# A helical minibinder against a Strongyloidea Cnn_1N domain-containing protein

The starting design is a 68-residue minibinder that lays two helices along a largely helical stretch of its target, a Cnn_1N domain-containing protein from Strongyloidea.

Target sequence: MLMDPTIDVVGYEEVGLTEEYNEGAGPSSMPSFISSDTREVISGNMFRELKGENAYLKEQLHASVLRAKQLEGLLIQRNSQVKKLVSENLQLSMKCRKLMTFMTEEEAREAL

Starting binder: MSSKEKSNKEQFKDIFKKLKSNRDEIRSLRKQNREIAGANPDTGLWDDVLDAIDEDLDDIREYIRRSF

Modelled complex:
Amino acid sequence: MLMDPTIDVVGYEEVGLTEEYNEGAGPSSMPSFISSDTREVISGNMFRELKGENAYLKEQLHASVLRAKQLEGLLIQRNSQVKKLVSENLQLSMKCRKLMTFMTEEEAREAL
Amino acid sequence: MSSKEKSNKEQFKDIFKKLKSNRDEIRSLRKQNREIAGANPDTGLWDDVLDAIDEDLDDIREYIRRSF
């Protein structure tokens, strides 16, 4: 977050703040002894930093969304594979149980 | 032409082996999913499936042991 509690930077707060500093963007949130031109430069720099952080976070979000989509597709594919194997095992299990009814005790014991 | 006919014993052996192989494959697929997805509620459902398959295999083994 831009606003590390330790604020800045740019460090101002220099002197003589007779008014409480606000996070608000309005002119009244800065000491009145700072010139209009200086305030514009400080605001511009903060805006560029925020814009850069926003761009970085958007790229991170986009990358995370793409990774999530890829993982979702992989999970769907693997779930389909598991369902197929489970269905096959149900059929094979029934066949095993049927075959057991035609086997002798020794044959069944040896087959395990 | 049928020199490849299998006895009931051989058929049972092959099928039981396939049941175990499929269980192992399902277990492997769940492991891979957990490595990618981490702790996920859906992986818990497939643990229940594996438990059911293991129970079925044990029932078959026990039936043979108890039936004789």
């Amino acid at each position: 977050m831009l606003m590390d509690p330790t604020i800045d930077v740019v460090g101002y707060e220099e002197v003589g703040l007779t008014e409480e500093y606000n996070e608000g963007a309005g002119p009244s949130s800065m000491p009145s002894f700072i010139s209009s031109d200086t305030r514009e430069v400080i605001s511009g720099n903060m805006f560029r930093e925020l814009k850069g952080e926003n761009a970085y976070l958007k790229e991170q979000l986009h990358a995370s969304v793409l990774r999530a989509k890829q993982l979702e597709g992989l999970l769907i594919q693997r779930n389909s594979q598991v369902k197929k194997l489970v269905s096959e095992n149900l059929q094979l299990s029934m066949k095993c149980r049927k075959l057991m009814t035609f086997m002798t005790e020794e044959e069944a014991r040896e087959a395990l | 032409m049928s020199s490849k006919e299998k006895s009931n014993k051989e058929q049972f052996k092959d099928i039981f082996k396939k049941l175990k192989s499929n269980r192992d494959e399902i277990r492997s697929l769940r492991k891979q999913n957990r490595e990618i997805a981490g702790a996920n509620p859906d992986t818990g459902l497939w643990d229940d499936v594996l438990d059911a398959i293991d129970e079925d295999l044990d029932d078959i083994r026990e039936y043979i042991r108890r039936s004789f």

The binder's first helix runs from target Leu112 back to Leu71, making mostly hydrophobic contacts. Its second helix returns alongside, from target Asn79 to Leu112. All structures and effects on binding here are computed, not measured.

## The target's C-terminal end and the binder's first helix

Round 1 tries F16E/I64V, and as a result predicted affinity is lost. Binder Phe16 originally rests on target Leu112, and binder Ile64 on target Met100, Ala108 and Leu112. Neither replacement keeps a steady contact, so poorer coverage of this hydrophobic patch is a likely cause.

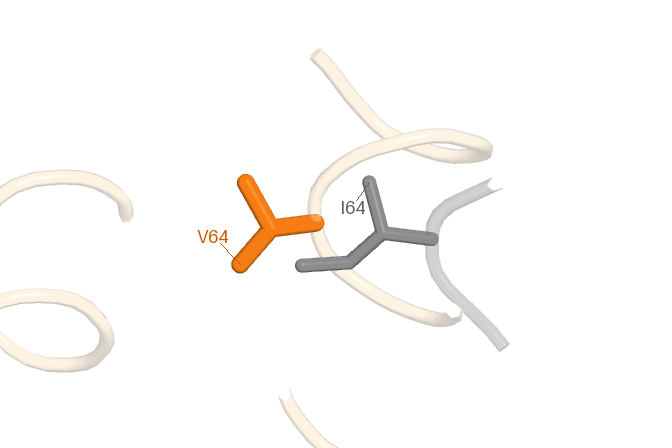
I64V, with the old binder laid onto the new pose, the old side chain gray and the new orange; target residues, blue in close-ups, are too distant to draw here. Only one of the repeated predictions is pictured each time, with dashes for its possible hydrogen bonds; a bond that most other predictions lack is treated as absent in the text.

The takeaway for Q11Y/I36M/D56I in round 2 is that modelled binding deteriorates sharply. Binder Gln11 and Ile36 start against target Leu99 and Leu71 respectively, while binder Asp56 hydrogen-bonds to target Ser93 and forms a salt bridge with Arg97. Isoleucine can do neither, but the variant has no reliable placement to confirm that explanation.

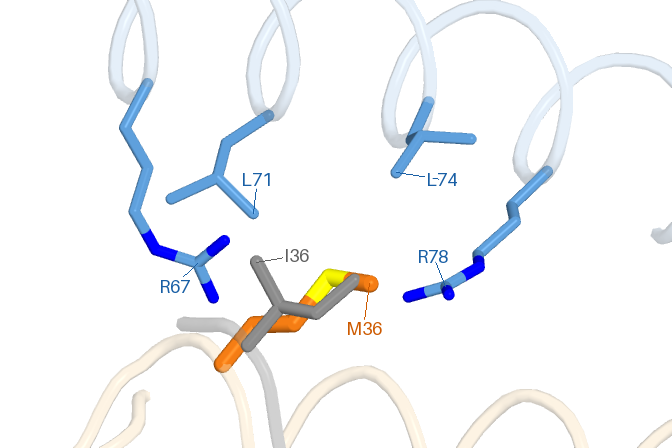
I36M with target Arg67, Leu71, Leu74 and Arg78.

In round 3, N8E/I15E/K18H greatly reduces predicted binding. The original side chains cover target Leu92, Lys95, Cys96 and Leu99. No dependable complex emerges, though putting a charge where binder Ile15 meets a largely nonpolar surface is plausibly costly.

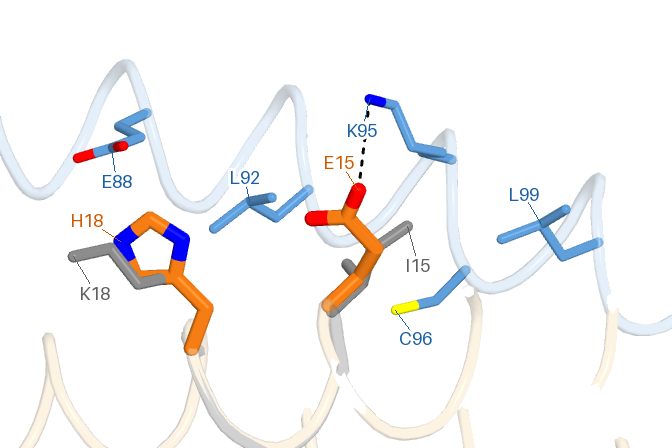
I15E and K18H with target Glu88, Leu92, Lys95, Cys96 and Leu99.

As a result of K18F/L19T/F68Y in round 4, much of the computed affinity is lost. Binder Lys18 and Leu19 normally share target Leu92, and binder Phe68 meets target Thr104, Glu105 and Ala108. Threonine is shorter than leucine and less suited to a helix, which may matter, but the variant's position is uncertain.

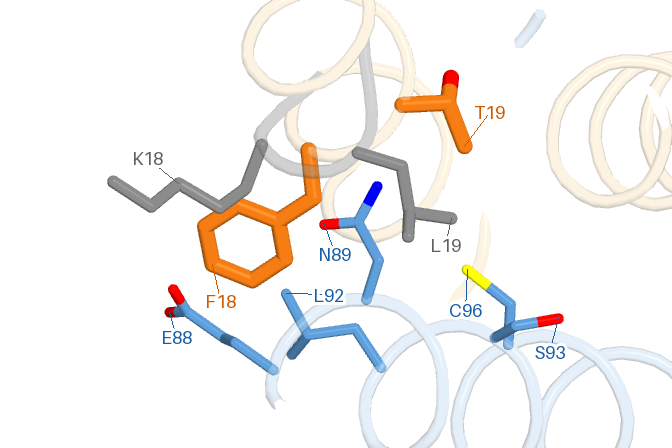
L19T and K18F, laid onto the earlier design's pose, with target Glu88, Asn89, Leu92, Ser93 and Cys96.

For K13R/R23E in round 5, the upshot is that predicted binding deteriorates. Binder Arg13 turns a glancing contact with target Ala111 into packing and a backbone hydrogen bond, while binder position 23 still only grazes target Asn89. Elsewhere, binder Asp56 loses its bonds to target Ser93 and Arg97, which may outweigh that gain.

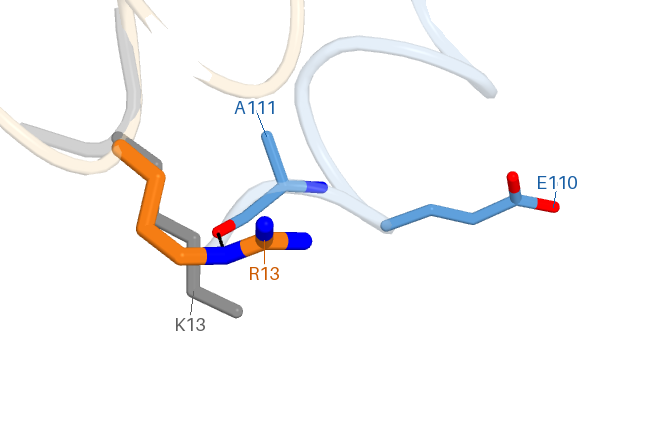
K13R with target Glu110 and Ala111.

In round 6, F12Y/I15L/N33T severely reduces expected binding. Binder Phe12 sits in a hydrophobic cluster including target Cys96, Met100 and Met103, where a hydroxyl may be unwelcome. Binder Ile15's packing and Asn33's hydrogen bond to target Arg78 are also at stake, and there is no trustworthy pose to inspect. The starting design remains the best design so far.

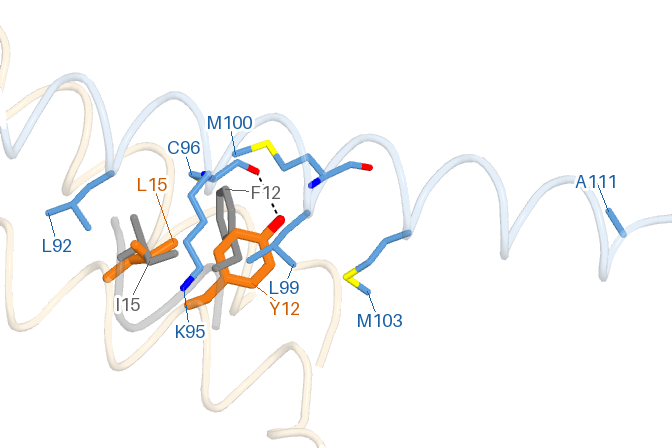
F12Y and I15L with target Leu92, Lys95, Cys96, Leu99, Met100, Met103 and Ala111.

## Packing along both binder helices

Round 7 tries W46Y/I64L, and as a result predicted affinity is gained. Binder Tyr46 keeps tryptophan's contact with target Val82 but gives up Lys83 and the hydrogen bond to Asn79. Binder Leu64 touches the same target residues as isoleucine. Leucine may suit the helix better, though the contacts do not explain the gain. Both replacements are carried forward.

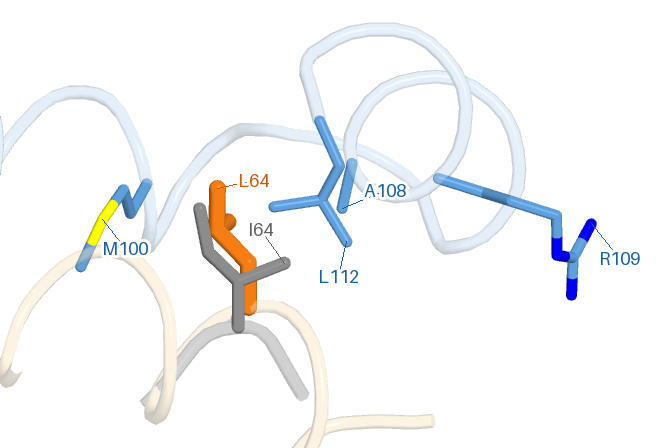
I64L with target Met100, Ala108, Arg109 and Leu112.

The takeaway for F16L/I26E/D56F in round 8 is that computed binding deteriorates steeply. Binder Phe16 now lies against target Cys96, and binder Ile26 against target Leu85. The variant cannot be placed with confidence; a charge beside that leucine and the removal of binder Asp56's polar bonds are both plausible causes.

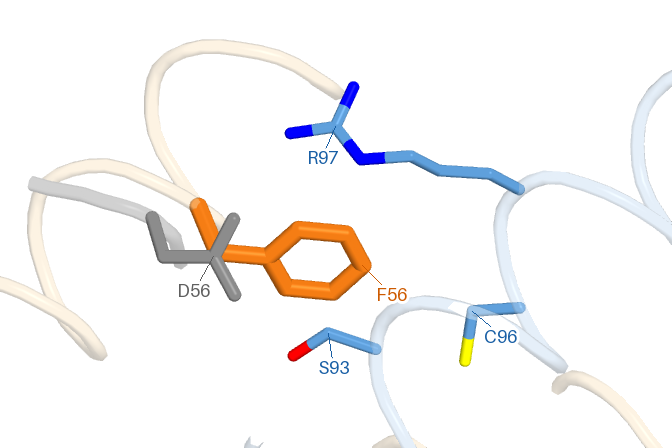
D56F with target Ser93, Cys96 and Arg97.

In round 9, I15W/N33I/Y46I boosts predicted binding. Binder Trp15 retains target Leu92, Lys95 and Cys96, and its larger ring also reaches Leu99. Binder Ile33 packs against target Leu75 and Arg78, where asparagine was by now only brushing Leu75, and binder Ile46 keeps target Val82. Broader nonpolar coverage probably helps, although no replacement is isolated. This becomes the best design so far.

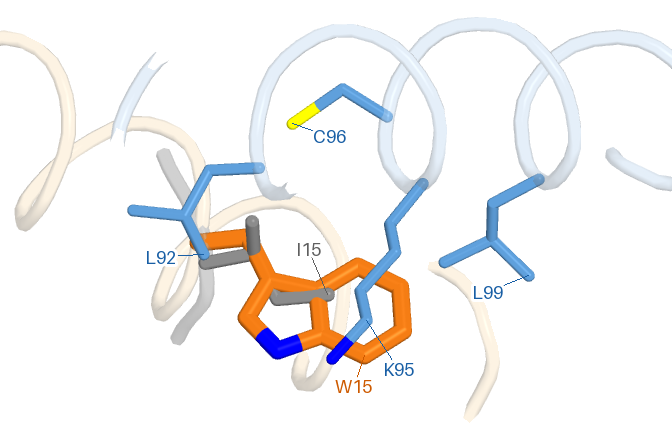
I15W with target Leu92, Lys95, Cys96 and Leu99.

## Target Arg97 and the interface edges

As a result of K13R/I60R in round 10, a large share of modelled affinity is lost. Binder Arg13 gives up lysine's packing against target Ala111. Binder Arg60 gains hydrogen bonds to target Ser93, but loses isoleucine's contact with target Met100 and brings a positive charge close to Arg97. Repulsion and lost packing may outweigh the new bonds.

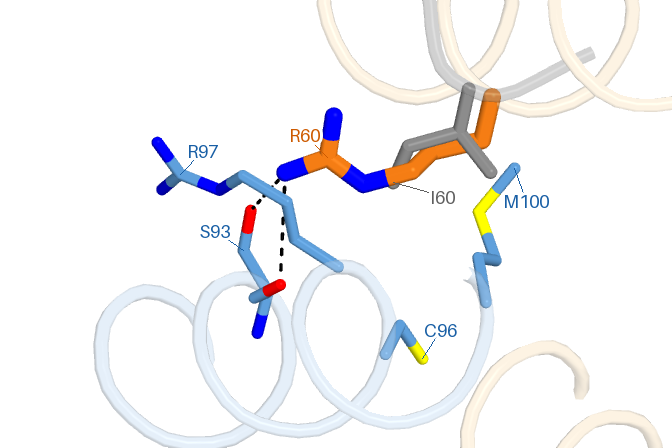
I60R with target Ser93, Cys96, Arg97 and Met100.

For D24A/L45F in round 11, the upshot is that predicted binding holds steady. Neither original binder residue has a lasting target contact, and the new Phe45 only skims target Lys83, so both positions appear peripheral. The pair is not kept.

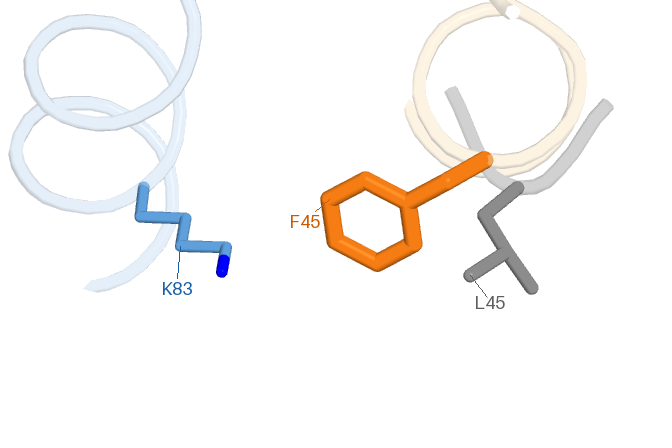
L45F with target Lys83.

In round 12, K9P/K13R/I60R does not appreciably alter expected binding. Binder Pro9 keeps lysine's packing against target Glu107, Glu110 and Ala111, without the salt bridge to Glu110. Binder Arg13 bonds to that glutamate's backbone, and binder Asn8 to target Glu107. Binder Arg60 still crowds target Arg97 but retains Met100. Only K9P separates this variant from round 10, so proline appears to offset that penalty, perhaps by repositioning the start of the helix. The variant is not adopted.

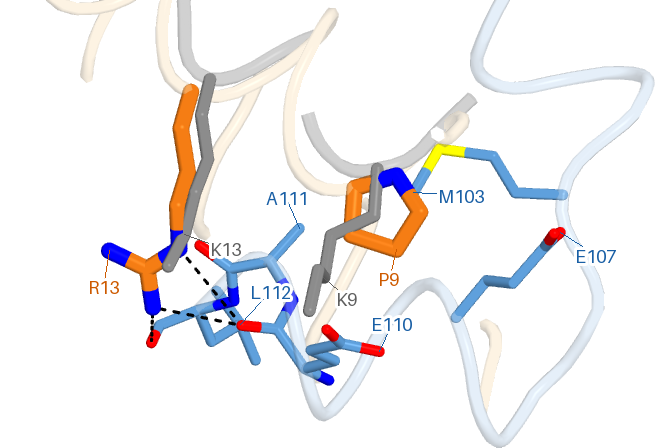
K9P and K13R with target Met103, Glu107, Glu110, Ala111 and Leu112.

## The middle of the site, around target Asn89

Round 13 tries L19A/D56L/F68V, and as a result predicted affinity drops far. Binder Ala19 keeps the backbone hydrogen bond to target Asn89 and the contact with Leu92, but no longer packs against Asn89 or Ser93. Binder Leu56 cannot reproduce aspartate's bonds to target Ser93 and Arg97, and binder position 68 shifts from target Glu105 and Ala108 to Arg109. The losses in the middle of the site seem the likeliest cause.

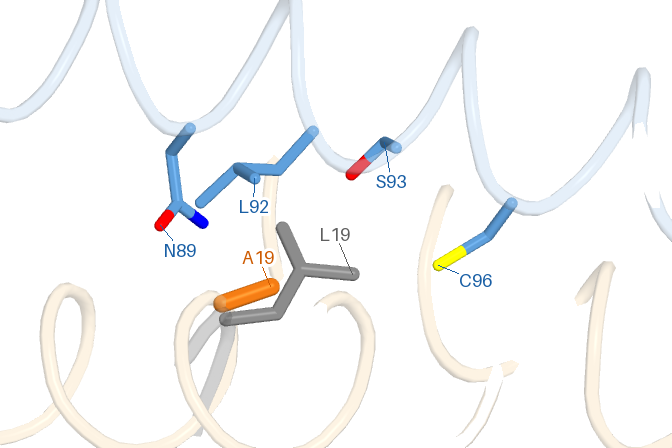
L19A with target Asn89, Leu92, Ser93 and Cys96.

The takeaway for F16Y/L19Q/Q32E in round 14 is that computed binding holds steady. Binder Gln19 preserves leucine's contacts except with target Ser93, and binder Tyr16 gives up only a faint touch on target Cys96. Binder Glu32 trades a hydrogen bond with target Arg78 for a salt bridge, while binder Lys9 loses its bridge to target Glu110. These shifts may cancel, and the best design so far stays.

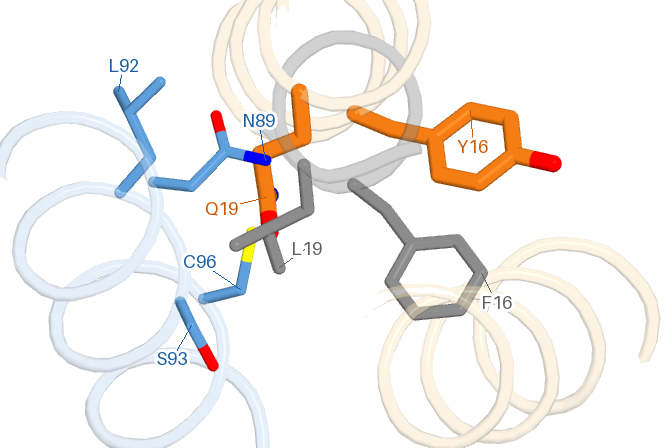
L19Q and F16Y with target Asn89, Leu92, Ser93 and Cys96.

## The binder's ends and target Met100 to Leu112

In round 15, K9P/Y63E/F68V boosts predicted binding. Binder Pro9 again keeps its packing without the salt bridge, while binder Asn8 and Lys13 gain hydrogen bonds to target Glu107 and the Glu110 backbone respectively. Binder Glu63 rests on target Met100 as tyrosine does, and binder Val68 keeps target Ala108 while exchanging Glu105 for Arg109 and Leu112. Round 12 suggests that proline contributes, but its share here is unknown. All three are carried forward.

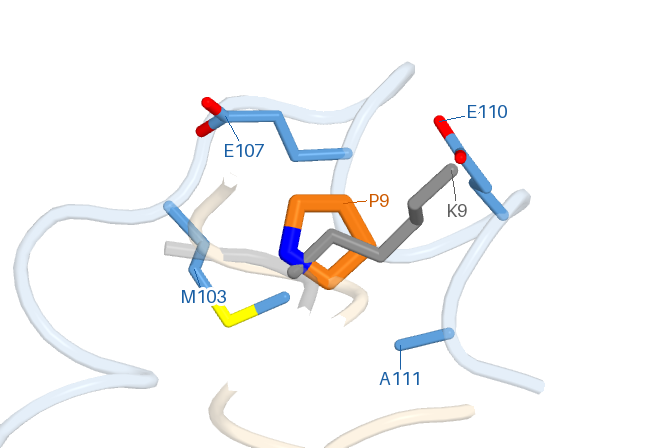
K9P with target Met103, Glu107, Glu110 and Ala111.

As a result of K13R/L45F in round 16, modelled affinity is neither gained nor lost. Binder Arg13 repeats lysine's contacts with target Glu110 and Ala111, and binder position 45 still has no steady partner. Neither replacement is kept.

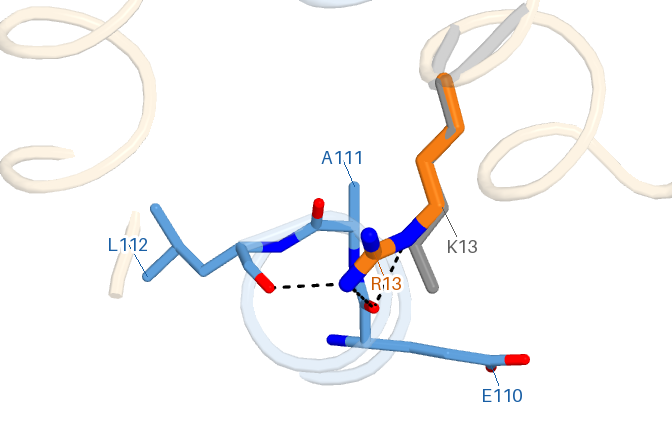
K13R with target Glu110, Ala111 and Leu112.

## The whole interface

The overall best design comes from round 15. It carries K9P/I15W/N33I/W46I/Y63E/I64L/F68V and is predicted to bind far better than the start, with a confidently modelled interface.

Final binder: MSSKEKSNPEQFKDWFKKLKSNRDEIRSLRKQIREIAGANPDTGLIDDVLDAIDEDLDDIREELRRSV

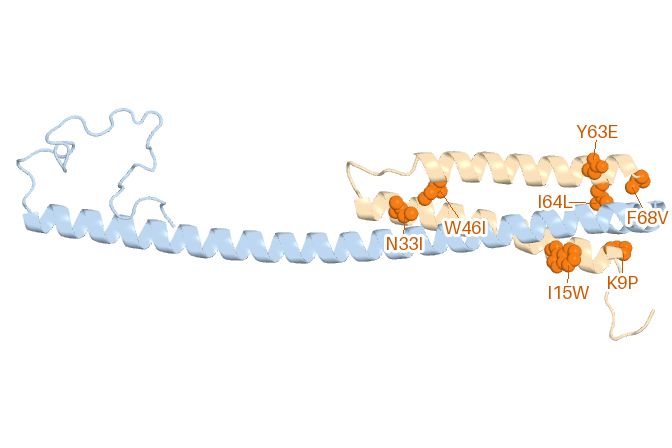
The final complex, with the target pale blue, the binder pale orange and side chains that differ from the start as orange spheres.

The predictions favor a long hydrophobic face. On the binder's first helix, aromatic Phe12 and Trp15 cover the surface around target Cys96, while aliphatic side chains at binder positions 19, 26, 29, 33 and 36 continue toward target Leu71. Binder Ile60, Leu64 and Val68 cover the patch around target Met100 and Leu112. Binder position 46 needs no aromatic ring, and glutamine at 19 is tolerated in one combination.

They also favor a few polar anchors: binder Asp56 against target Ser93 and Arg97, and hydrogen bonds from binder Asn8 and Lys13 on either side of Pro9. Binder positions 24 and 45 seem to offer little.

The changes to avoid are hydrophobic replacements of binder Asp56, acids at positions 15, 16 or 26, smaller side chains at 19 or 64, and arginine at 60 without Pro9. Each appears only alongside other replacements, so these cautions are inferences from the predictions.